A minibinder against an Activator of Hsp90 ATPase homologue domain

A surface rich in carboxylates and other polar groups is hard to bind, because a partner must make up for the water it strips away. This site is such a surface: a helical stretch carrying a glutamate, two aspartates, a histidine, a glutamine and a serine, along with an isoleucine and a glycine. A nearby loop adds a methionine and another histidine.

The target is the Activator of Hsp90 ATPase homologue 1/2-like C-terminal domain-containing protein from the Terrabacteria group, possibly just one domain of it. None of these binders was made or assayed; all structures and binding outcomes are computed.

Target sequence: MAVKSKPVVTLNTPSDRELVITAVVDAQRRLVWETCTKPEHVKRWWGPRRFTMTVCEIDLRPGGAWRYALRDNDTGREDGWSGVYREIAAPERAVYTEGWEAMPGHDYLVTVSYVEKDSKTTITSRLQYKSIEDRDGHLQSGMEPGMRETYDRLGEHLATLA

Starting minibinder, 64 residues: MKKITLEELKKLVEDTGNEDMIKRFKVIVAYFSANGFSENDVPDELIELVKELFKKYLGIDLER

Predicted complex (target, then binder):
């Protein structure tokens, strides 16, 4: 039985308008791609643990829209995130816009790549913001704990599939 | 220990008249607000960021 490890997650700021999140997960690239792009999987892991996904819509093609909605289990508040895919190169790369619907006009560009090595997949997400203010506001308001929980949940879900 | 409201903090920043500082403040507040906080007792992290804005844009040590 293979030992399943918690995802190794790093966050870097290579410029004043970018964040790069790298997560190393213990799963093959094809499985990781499907887990990150199919609604039946995404609804199981996306979001911090306190939240329940109430909407998961993915039209996985260039020009296709996507939308997630989360309900805060403590307060009942619902928030939405949405965007449009620009590029799809399954199973290795996607480019899409992403915006928190509470912050209209402050969407950012996400480039996600998946690289497999030694039976593990490195997921690299590069977030490119419209302004320094957007990057700083997102990062400094405390996004990191929730982001880390989300990747922990991804790793847990992947382990159920292996 | 000083308790400050979001409205008081907004007025403090807006009264500077510094458009770049106000623009940055508004985005930062929007992100904090979206994550939730008490408007009657804003998070220390937000207060610290405002102190940094005053230092950076105006050269003022706002607190202490």
């Amino acid at each position: 039985m293979a030992v399943k490890s918690k995802p190794v997650v790093t966050l870097n700021t290579p410029s004043d308008r970018e964040l790069v999140i790298t997560a190393v997960v213990d799963a093959q690239r094809r499985l990781v791609w499907e887990t990150c792009t199919k609604p039946e999987h995404v609804k199981r892991w996306w979001g911090p643990r306190r939240f329940t996904m109430t909407v998961c819509e993915i039209d996985l093609r260039p020009g296709g829209a996507w939308r997630y909605a989360l309900r805060d289990n403590d307060t009942g508040r619902e928030d939405g995130w949405s965007g449009v895919y620009r590029e799809i190169a399954a199973p290795e790369r996607a480019v899409y816009t992403e915006g928190w619907e509470a912050m209209p006009g402050h969407d950012y560009l996400v480039t996600v790549s998946y690289v497999e090595k030694d039976s593990k997949t490195t997921i690299t997400s590069r977030l490119q913001y419209k302004s320094i203010e957007d990057r700083d506001g997102h990062l400094q308001s405390g996004m990191e704990p929730g982001m880390r929980e989300t990747y922990d949940r991804l790793g847990e879900h992947l382990a159920t599939l292996a | 220990m000083k308790k400050i409201t979001l409205e008081e903090l907004k007025k403090l920043v807006e009264d500077t008249g510094n458009e770049d500082m106000i623009k940055r403040f508004k985005v930062i507040v929007a992100y904090f607000s979206a994550n939730g906080f008490s408007e009657n007792d804003v998070p220390d992290e937000l207060i610290e960021l405002v102190k940094e804005l005053f230092k950076k844009y105006l050269g003022i040590d706002l607190e202490r």

Each variant mutates the binder and is built on, and compared with, the best design so far. Initially that is the starting design, which cannot be placed on the target with confidence.

The first variant combines p.Tyr31Thr in helix 2 with p.Ser33Val in the following loop, and it ranks lower. An aromatic ring gives way to a short side chain, and the loop loses a hydroxyl. Neither design has a dependable pose, so contacts cannot explain the difference.

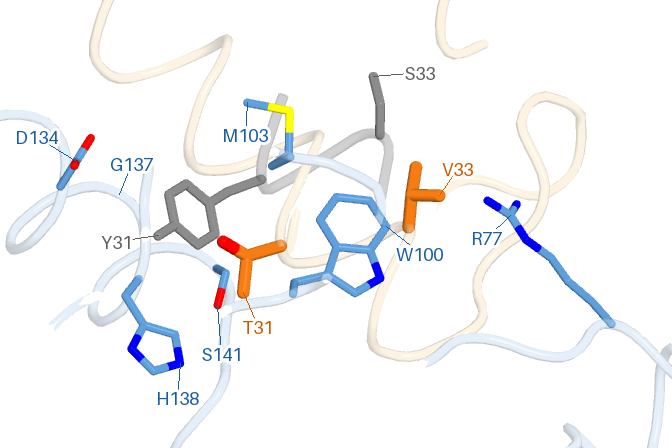
The p.Tyr31Thr and p.Ser33Val mutations, with old side chains in gray, new ones in orange and target residues, including Trp100, Met103 and Asp134, in blue. In every panel, a dashed line is a polar contact in that particular model; only those that persist from model to model count as bonds in the text.

With p.Val27Ser and p.Tyr31Phe, both in helix 2, predicted affinity is lower. Position 27 becomes polar, while position 31 keeps its ring without the hydroxyl. The placement is still too uncertain to interpret, and the starting design stays.

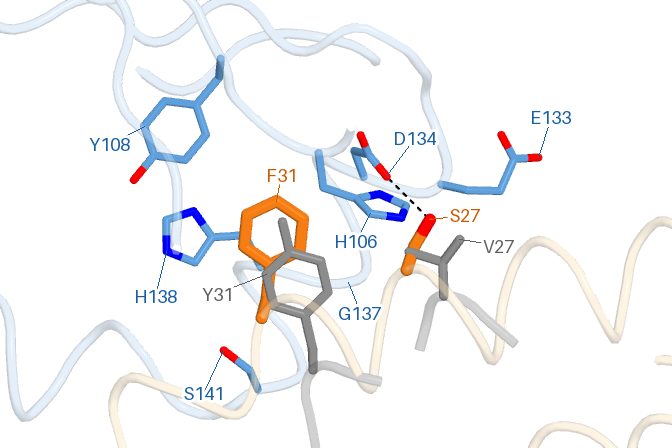
The p.Tyr31Phe and p.Val27Ser mutations with target residues including His106, Glu133 and Asp134.

Pairing p.Arg24Asn in helix 2 with p.Lys56Arg in helix 3 gives a better predicted binder, and both are kept. A defined pose now emerges. Binder Asn24 lies against target Glu133 and hydrogen-bonds to it, while binder Arg56 rests on target Ile132 and forms salt bridges with Glu133 and Asp136. A broad guanidinium group suits neighboring carboxylates, although either mutation could account for the gain.

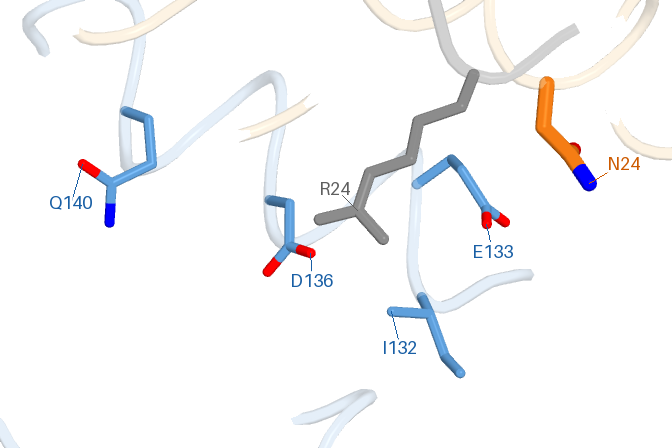
The p.Arg24Asn mutation with target Ile132, Glu133, Asp136 and Gln140.

Adding p.Ser33Glu in the loop and p.Glu45Pro in helix 3 yields a variant that ranks higher and becomes the best design so far. The contacts do not say why. Before and after, binder position 33 has no lasting partner and position 45 only grazes target Gln140. Elsewhere, binder Leu53 leaves target Glu133, and binder Glu52 approaches the like charge of target Asp136. Proline might help by restricting the binder's backbone.

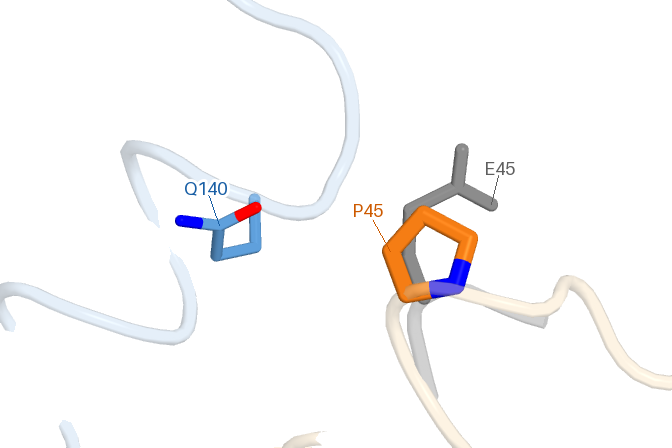
The p.Glu45Pro mutation beside target Gln140.

The helix 2 combination p.Asn24Lys, p.Ile28Leu and p.Ala30Met is expected to be a stronger binder, and all three carry forward. Binder Lys24 still lies against target Glu133 and adds a salt bridge to it. Binder position 28 keeps its contact with that glutamate, and position 30 stays on target Met103, now with a longer nonpolar side chain. Charge pairing and fuller packing are both plausible contributors.

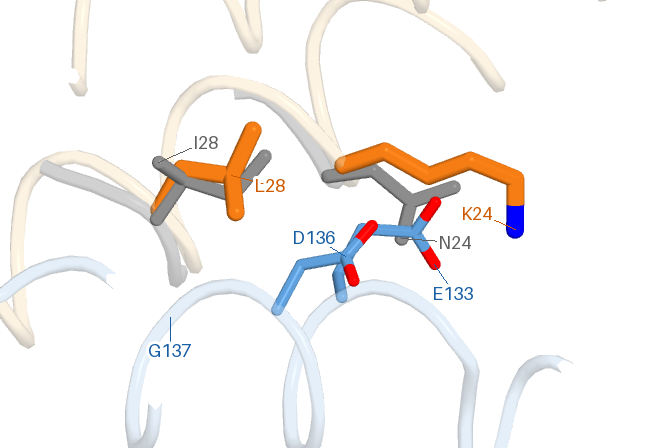
The p.Ile28Leu and p.Asn24Lys mutations with target Glu133, Asp136 and Gly137.

A variant carrying p.Tyr31Asn and the loop mutation p.Ala34Met ranks far lower. Binder Tyr31 spans target Met103, Asp134, Gly137 and His138 and hydrogen-bonds to Asp134, whereas asparagine reaches only Met103 and Gly137. Binder Met34 keeps the contact with target Trp100 and adds Trp81, but loses alanine's backbone hydrogen bond to target Arg77. Binder Asn35 also lets go of target Ser141. The missing ring is a likely cause, since glycine leaves an open patch on the target helix that a flat side chain can cover.

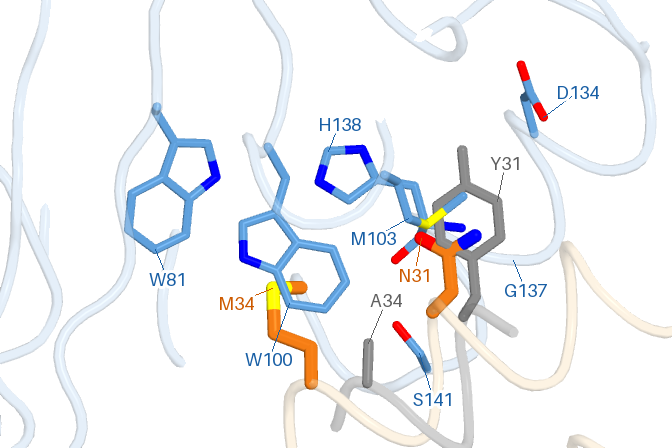
The p.Tyr31Asn and p.Ala34Met mutations with target residues including Trp81, Trp100, Met103 and Asp134.

Together, p.Lys24Ser, p.Leu28Tyr and p.Tyr31Ile make a much poorer predicted binder. Binder Ser24 offers target Glu133 a hydrogen bond in place of the salt bridge. Binder Tyr28 extends to target Gly137, but Ile31 gives up target Asp134 and His138. Binder Phe32 also slips off target Gln140, and binder Asn35 shifts its packing from target Ser141 to Trp100. A ring one turn along the helix apparently cannot offset these losses.

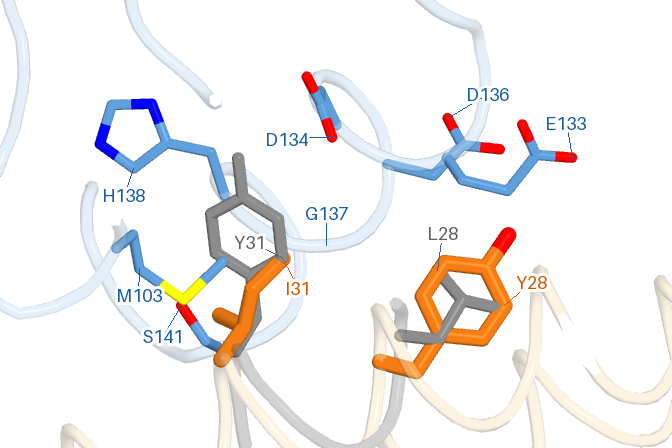
The p.Tyr31Ile and p.Leu28Tyr mutations with target residues including Glu133, Asp134, Gly137 and His138.

For p.Met30Ala with p.Leu49Ile in helix 3, predicted affinity is far lower. Binder Ala30 still touches target Met103, but where Leu49 covers target Asp136 and Gln140, isoleucine reaches only Gln140. Binder Lys24 switches its salt bridge from target Glu133 to Asp136, binder Leu28 leaves Glu133, and binder Tyr31 loses its hydrogen bond. Such scattered changes suggest that the binder sits differently, perhaps because isoleucine branches closer to the backbone.

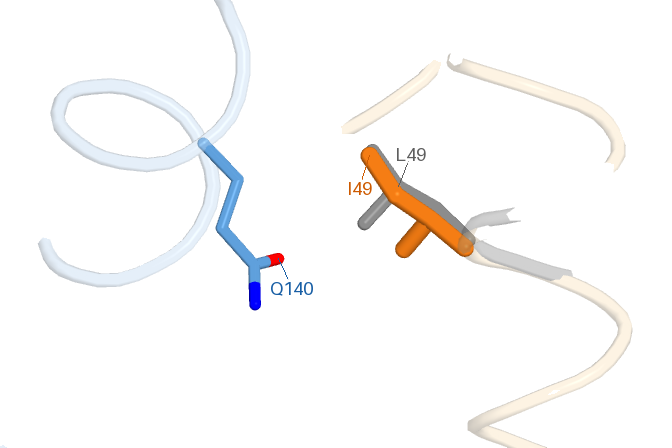
The p.Leu49Ile mutation beside target Gln140, with the old binder superposed on the new pose.

The variant with p.Leu28Thr, p.Tyr31Asn and p.Leu49Gln ranks much lower and can no longer be placed reliably. Three binder side chains that covered the target helix between Glu133 and Gln140 become more polar, and two become shorter. Even this polar site seems to need nonpolar surface against it.

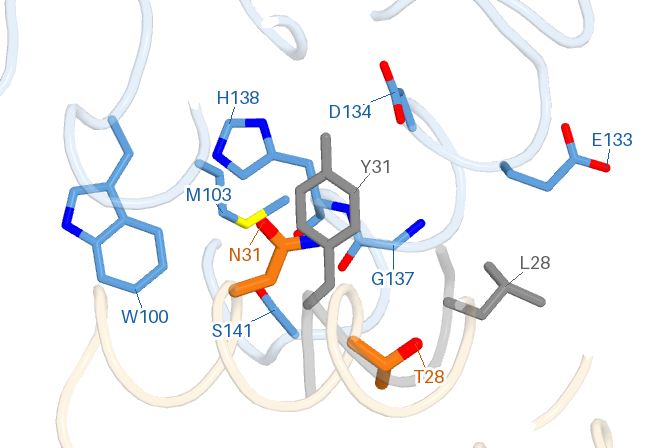
The p.Tyr31Asn and p.Leu28Thr mutations with target residues including Met103, Glu133 and His138.

Combining p.Tyr31Ile with p.Tyr57Phe in helix 3 is expected to give a much weaker binder, and its pose is uncertain. Binder Tyr57 has no persistent target contact to lose, so suspicion falls on the removal of the Tyr31 ring, although an effect of Phe57 cannot be excluded.

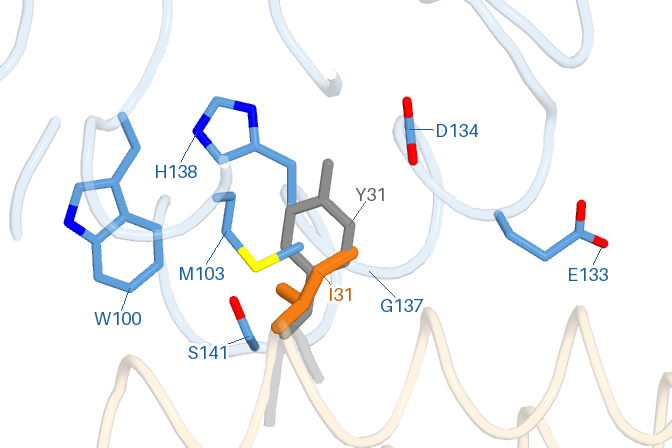
The p.Tyr31Ile mutation with target residues including Met103, Asp134, Gly137 and His138.

With p.Phe32Val at the end of helix 2 and p.Asn35His in the loop, the design is a far poorer predicted binder. In the best design so far, binder Phe32 lies across target Gln140 and Ser141, and binder Asn35 hydrogen-bonds to that serine. The variant has no clear placement. Valine may be too short to cover this end of the site, and histidine may fit poorly there.

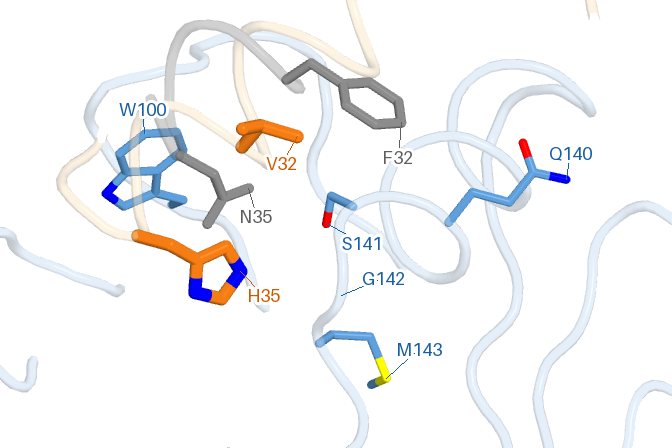
The p.Asn35His and p.Phe32Val mutations with target residues including Trp100, Gln140 and Ser141.

The set p.Phe32Leu, p.Leu49Pro and p.Glu52Gln ranks far lower, with no trustworthy pose. Neutralizing binder Glu52 should ease repulsion from target Asp136, but the other two mutations replace side chains resting on target Gln140. A proline within helix 3 also removes a backbone hydrogen bond and may distort the helix.

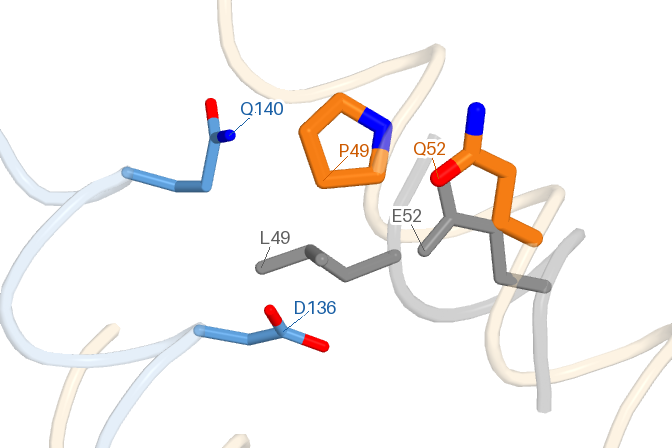
The p.Leu49Pro and p.Glu52Gln mutations with target Asp136 and Gln140, the variant superposed on the earlier design's pose.

On its own, p.Tyr57Glu gives higher predicted affinity, and it is kept. The contacts do not account for this. Binder Tyr57 has no steady partner, Glu57 sits near the like charge of target Glu133, and binder Lys24 loses its salt bridge to that residue. The benefit may arise within the binder, and the Lys24 salt bridge appears dispensable.

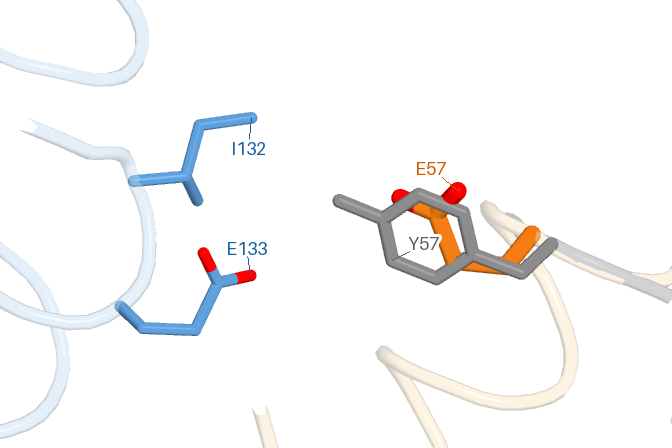
The p.Tyr57Glu mutation with target Ile132 and Glu133.

The single mutation p.Met30Gln leaves predicted affinity about the same, so methionine stays. Glutamine is similar in length and also lies against target Met103, which may be why it is tolerated. Binder Tyr31 loses its hydrogen bond to target Asp134 at no evident cost, hinting that the ring's packing matters more in this pose.

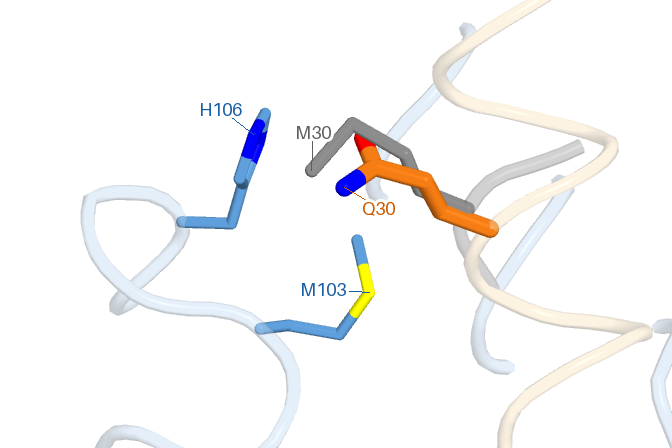
The p.Met30Gln mutation with target Met103 and His106.

Restoring a starting residue with p.Leu28Ile gives a variant that ranks about level, and leucine is retained. Either isomer rests against target Glu133. The earlier gain from three helix 2 mutations therefore probably owed more to binder position 24 or 30.

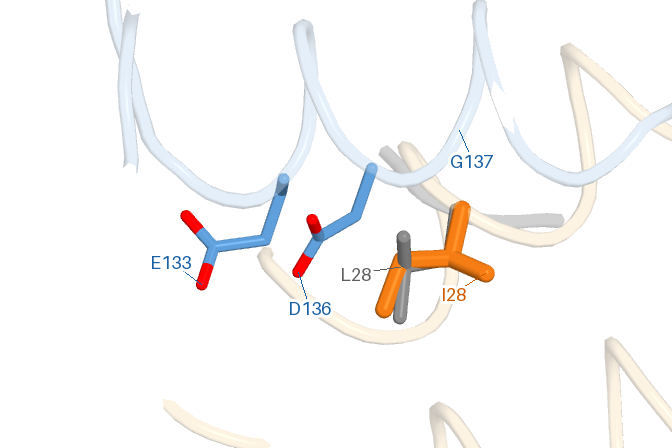
The p.Leu28Ile mutation with target Glu133, Asp136 and Gly137.

The loop mutations p.Ala34Gly and p.Phe37Leu, with p.Arg64Val at the C terminus, make a better predicted binder, which becomes the best design so far. Binder Gly34 gives up alanine's contacts with target Arg77 and Trp100, and binder Asn35 loses its hydrogen bond to target Ser141. Binder positions 37 and 64 have no lasting target contact before or after. The interface thus leaves the gain unexplained, though those loop contacts seem unnecessary.

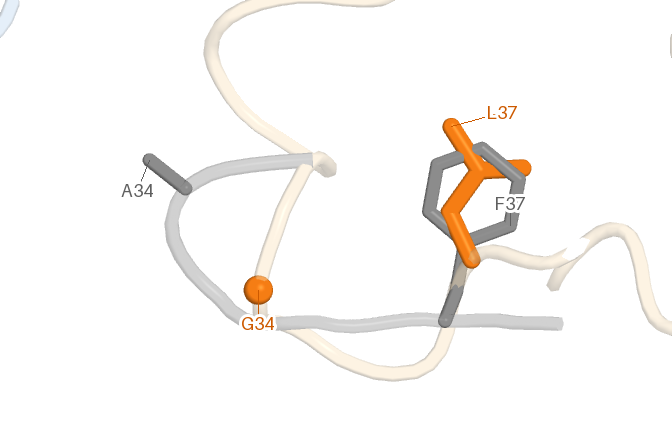
The p.Ala34Gly and p.Phe37Leu mutations, with the old binder superposed on the new pose and no target residue near enough to draw.

When p.Lys24Tyr, p.Tyr31Ser and p.Glu52Arg come together, predicted affinity is much lower and the pose becomes indeterminate. Binder Arg52 could in principle pair with target Asp136. Serine, however, cannot cover the patch under Tyr31, and position 24 loses its positive charge beside target Glu133. The result fits the other replacements of Tyr31 without isolating that residue.

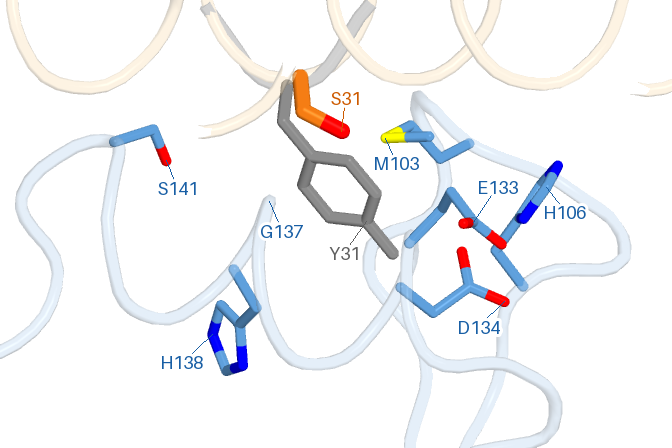
The p.Tyr31Ser mutation with target residues including Met103, Asp134 and His138, the variant superposed on the earlier design's pose.

A design with p.Leu28Arg and p.Arg56Ala is expected to be a far weaker binder, and it has no settled placement. Alanine cannot reproduce the packing of binder Arg56 on target Ile132 or its salt bridge with Glu133. An arginine at binder position 28 does not compensate, and may itself disturb the packing that leucine provides.

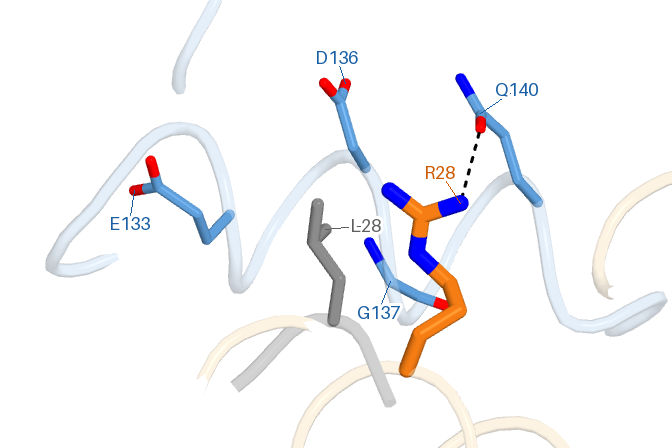
The p.Leu28Arg mutation with target Glu133, Asp136, Gly137 and Gln140.

The combination p.Lys24Leu, p.Leu28Met and p.Leu49Ile ranks much lower and cannot be positioned with confidence. Two binder side chains on target Glu133 change, one losing its charge, as does the leucine over target Asp136 and Gln140. Both variants containing Ile49 fall steeply, which suggests that shape matters there as well as hydrophobicity.

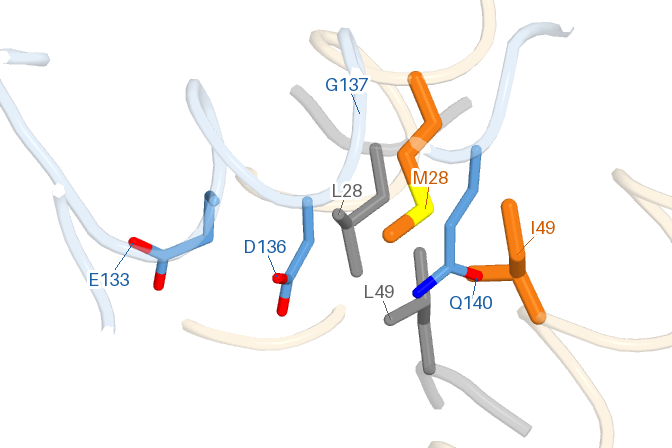
The p.Leu28Met and p.Leu49Ile mutations with target Glu133, Asp136, Gly137 and Gln140.

The best design overall is the one completed by p.Ala34Gly, p.Phe37Leu and p.Arg64Val. Relative to the start, it also carries p.Arg24Lys, p.Ile28Leu, p.Ala30Met, p.Ser33Glu, p.Glu45Pro, p.Lys56Arg and p.Tyr57Glu. It ranks far higher than the starting design, and its interface is predicted with confidence.

Final sequence: MKKITLEELKKLVEDTGNEDMIKKFKVLVMYFEGNGLSENDVPDPLIELVKELFKRELGIDLEV

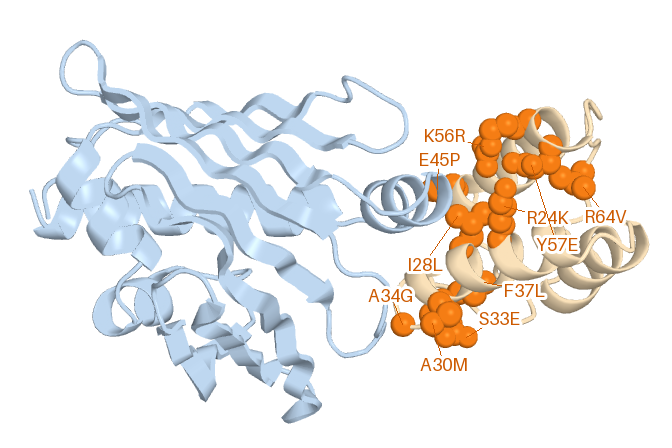
The whole final complex, with the target in pale blue, the binder in pale orange and side chains that differ from the start as orange spheres.

The predictions favor a binder whose helices 2 and 3 cover the target helix with aromatic and aliphatic side chains. They favor tyrosine at binder position 31, over target Met103, Asp134, Gly137 and His138; phenylalanine at 32, over target Gln140 and Ser141; and leucine at 49, over target Asp136 and Gln140. Arginine at binder position 56 adds packing on target Ile132 and a salt bridge to Glu133. None of these positions is mutated alone, so their individual importance is inferred.

Around them, binder Val27 touches target His106 and Glu133, and binder Lys24 lies against that same glutamate. Leucine or isoleucine serves at binder position 28, and methionine or glutamine at 30. Glutamate is favored over tyrosine at 57 despite its acidic neighbor, so charge matching alone is a poor guide. The changes to avoid, on these predictions, are shrinking the aromatic residues at 31 and 32, reshaping Leu49 or making it polar, and trading Arg56 for an arginine at 28. Preserving that packing appears to matter more than keeping every hydrogen bond.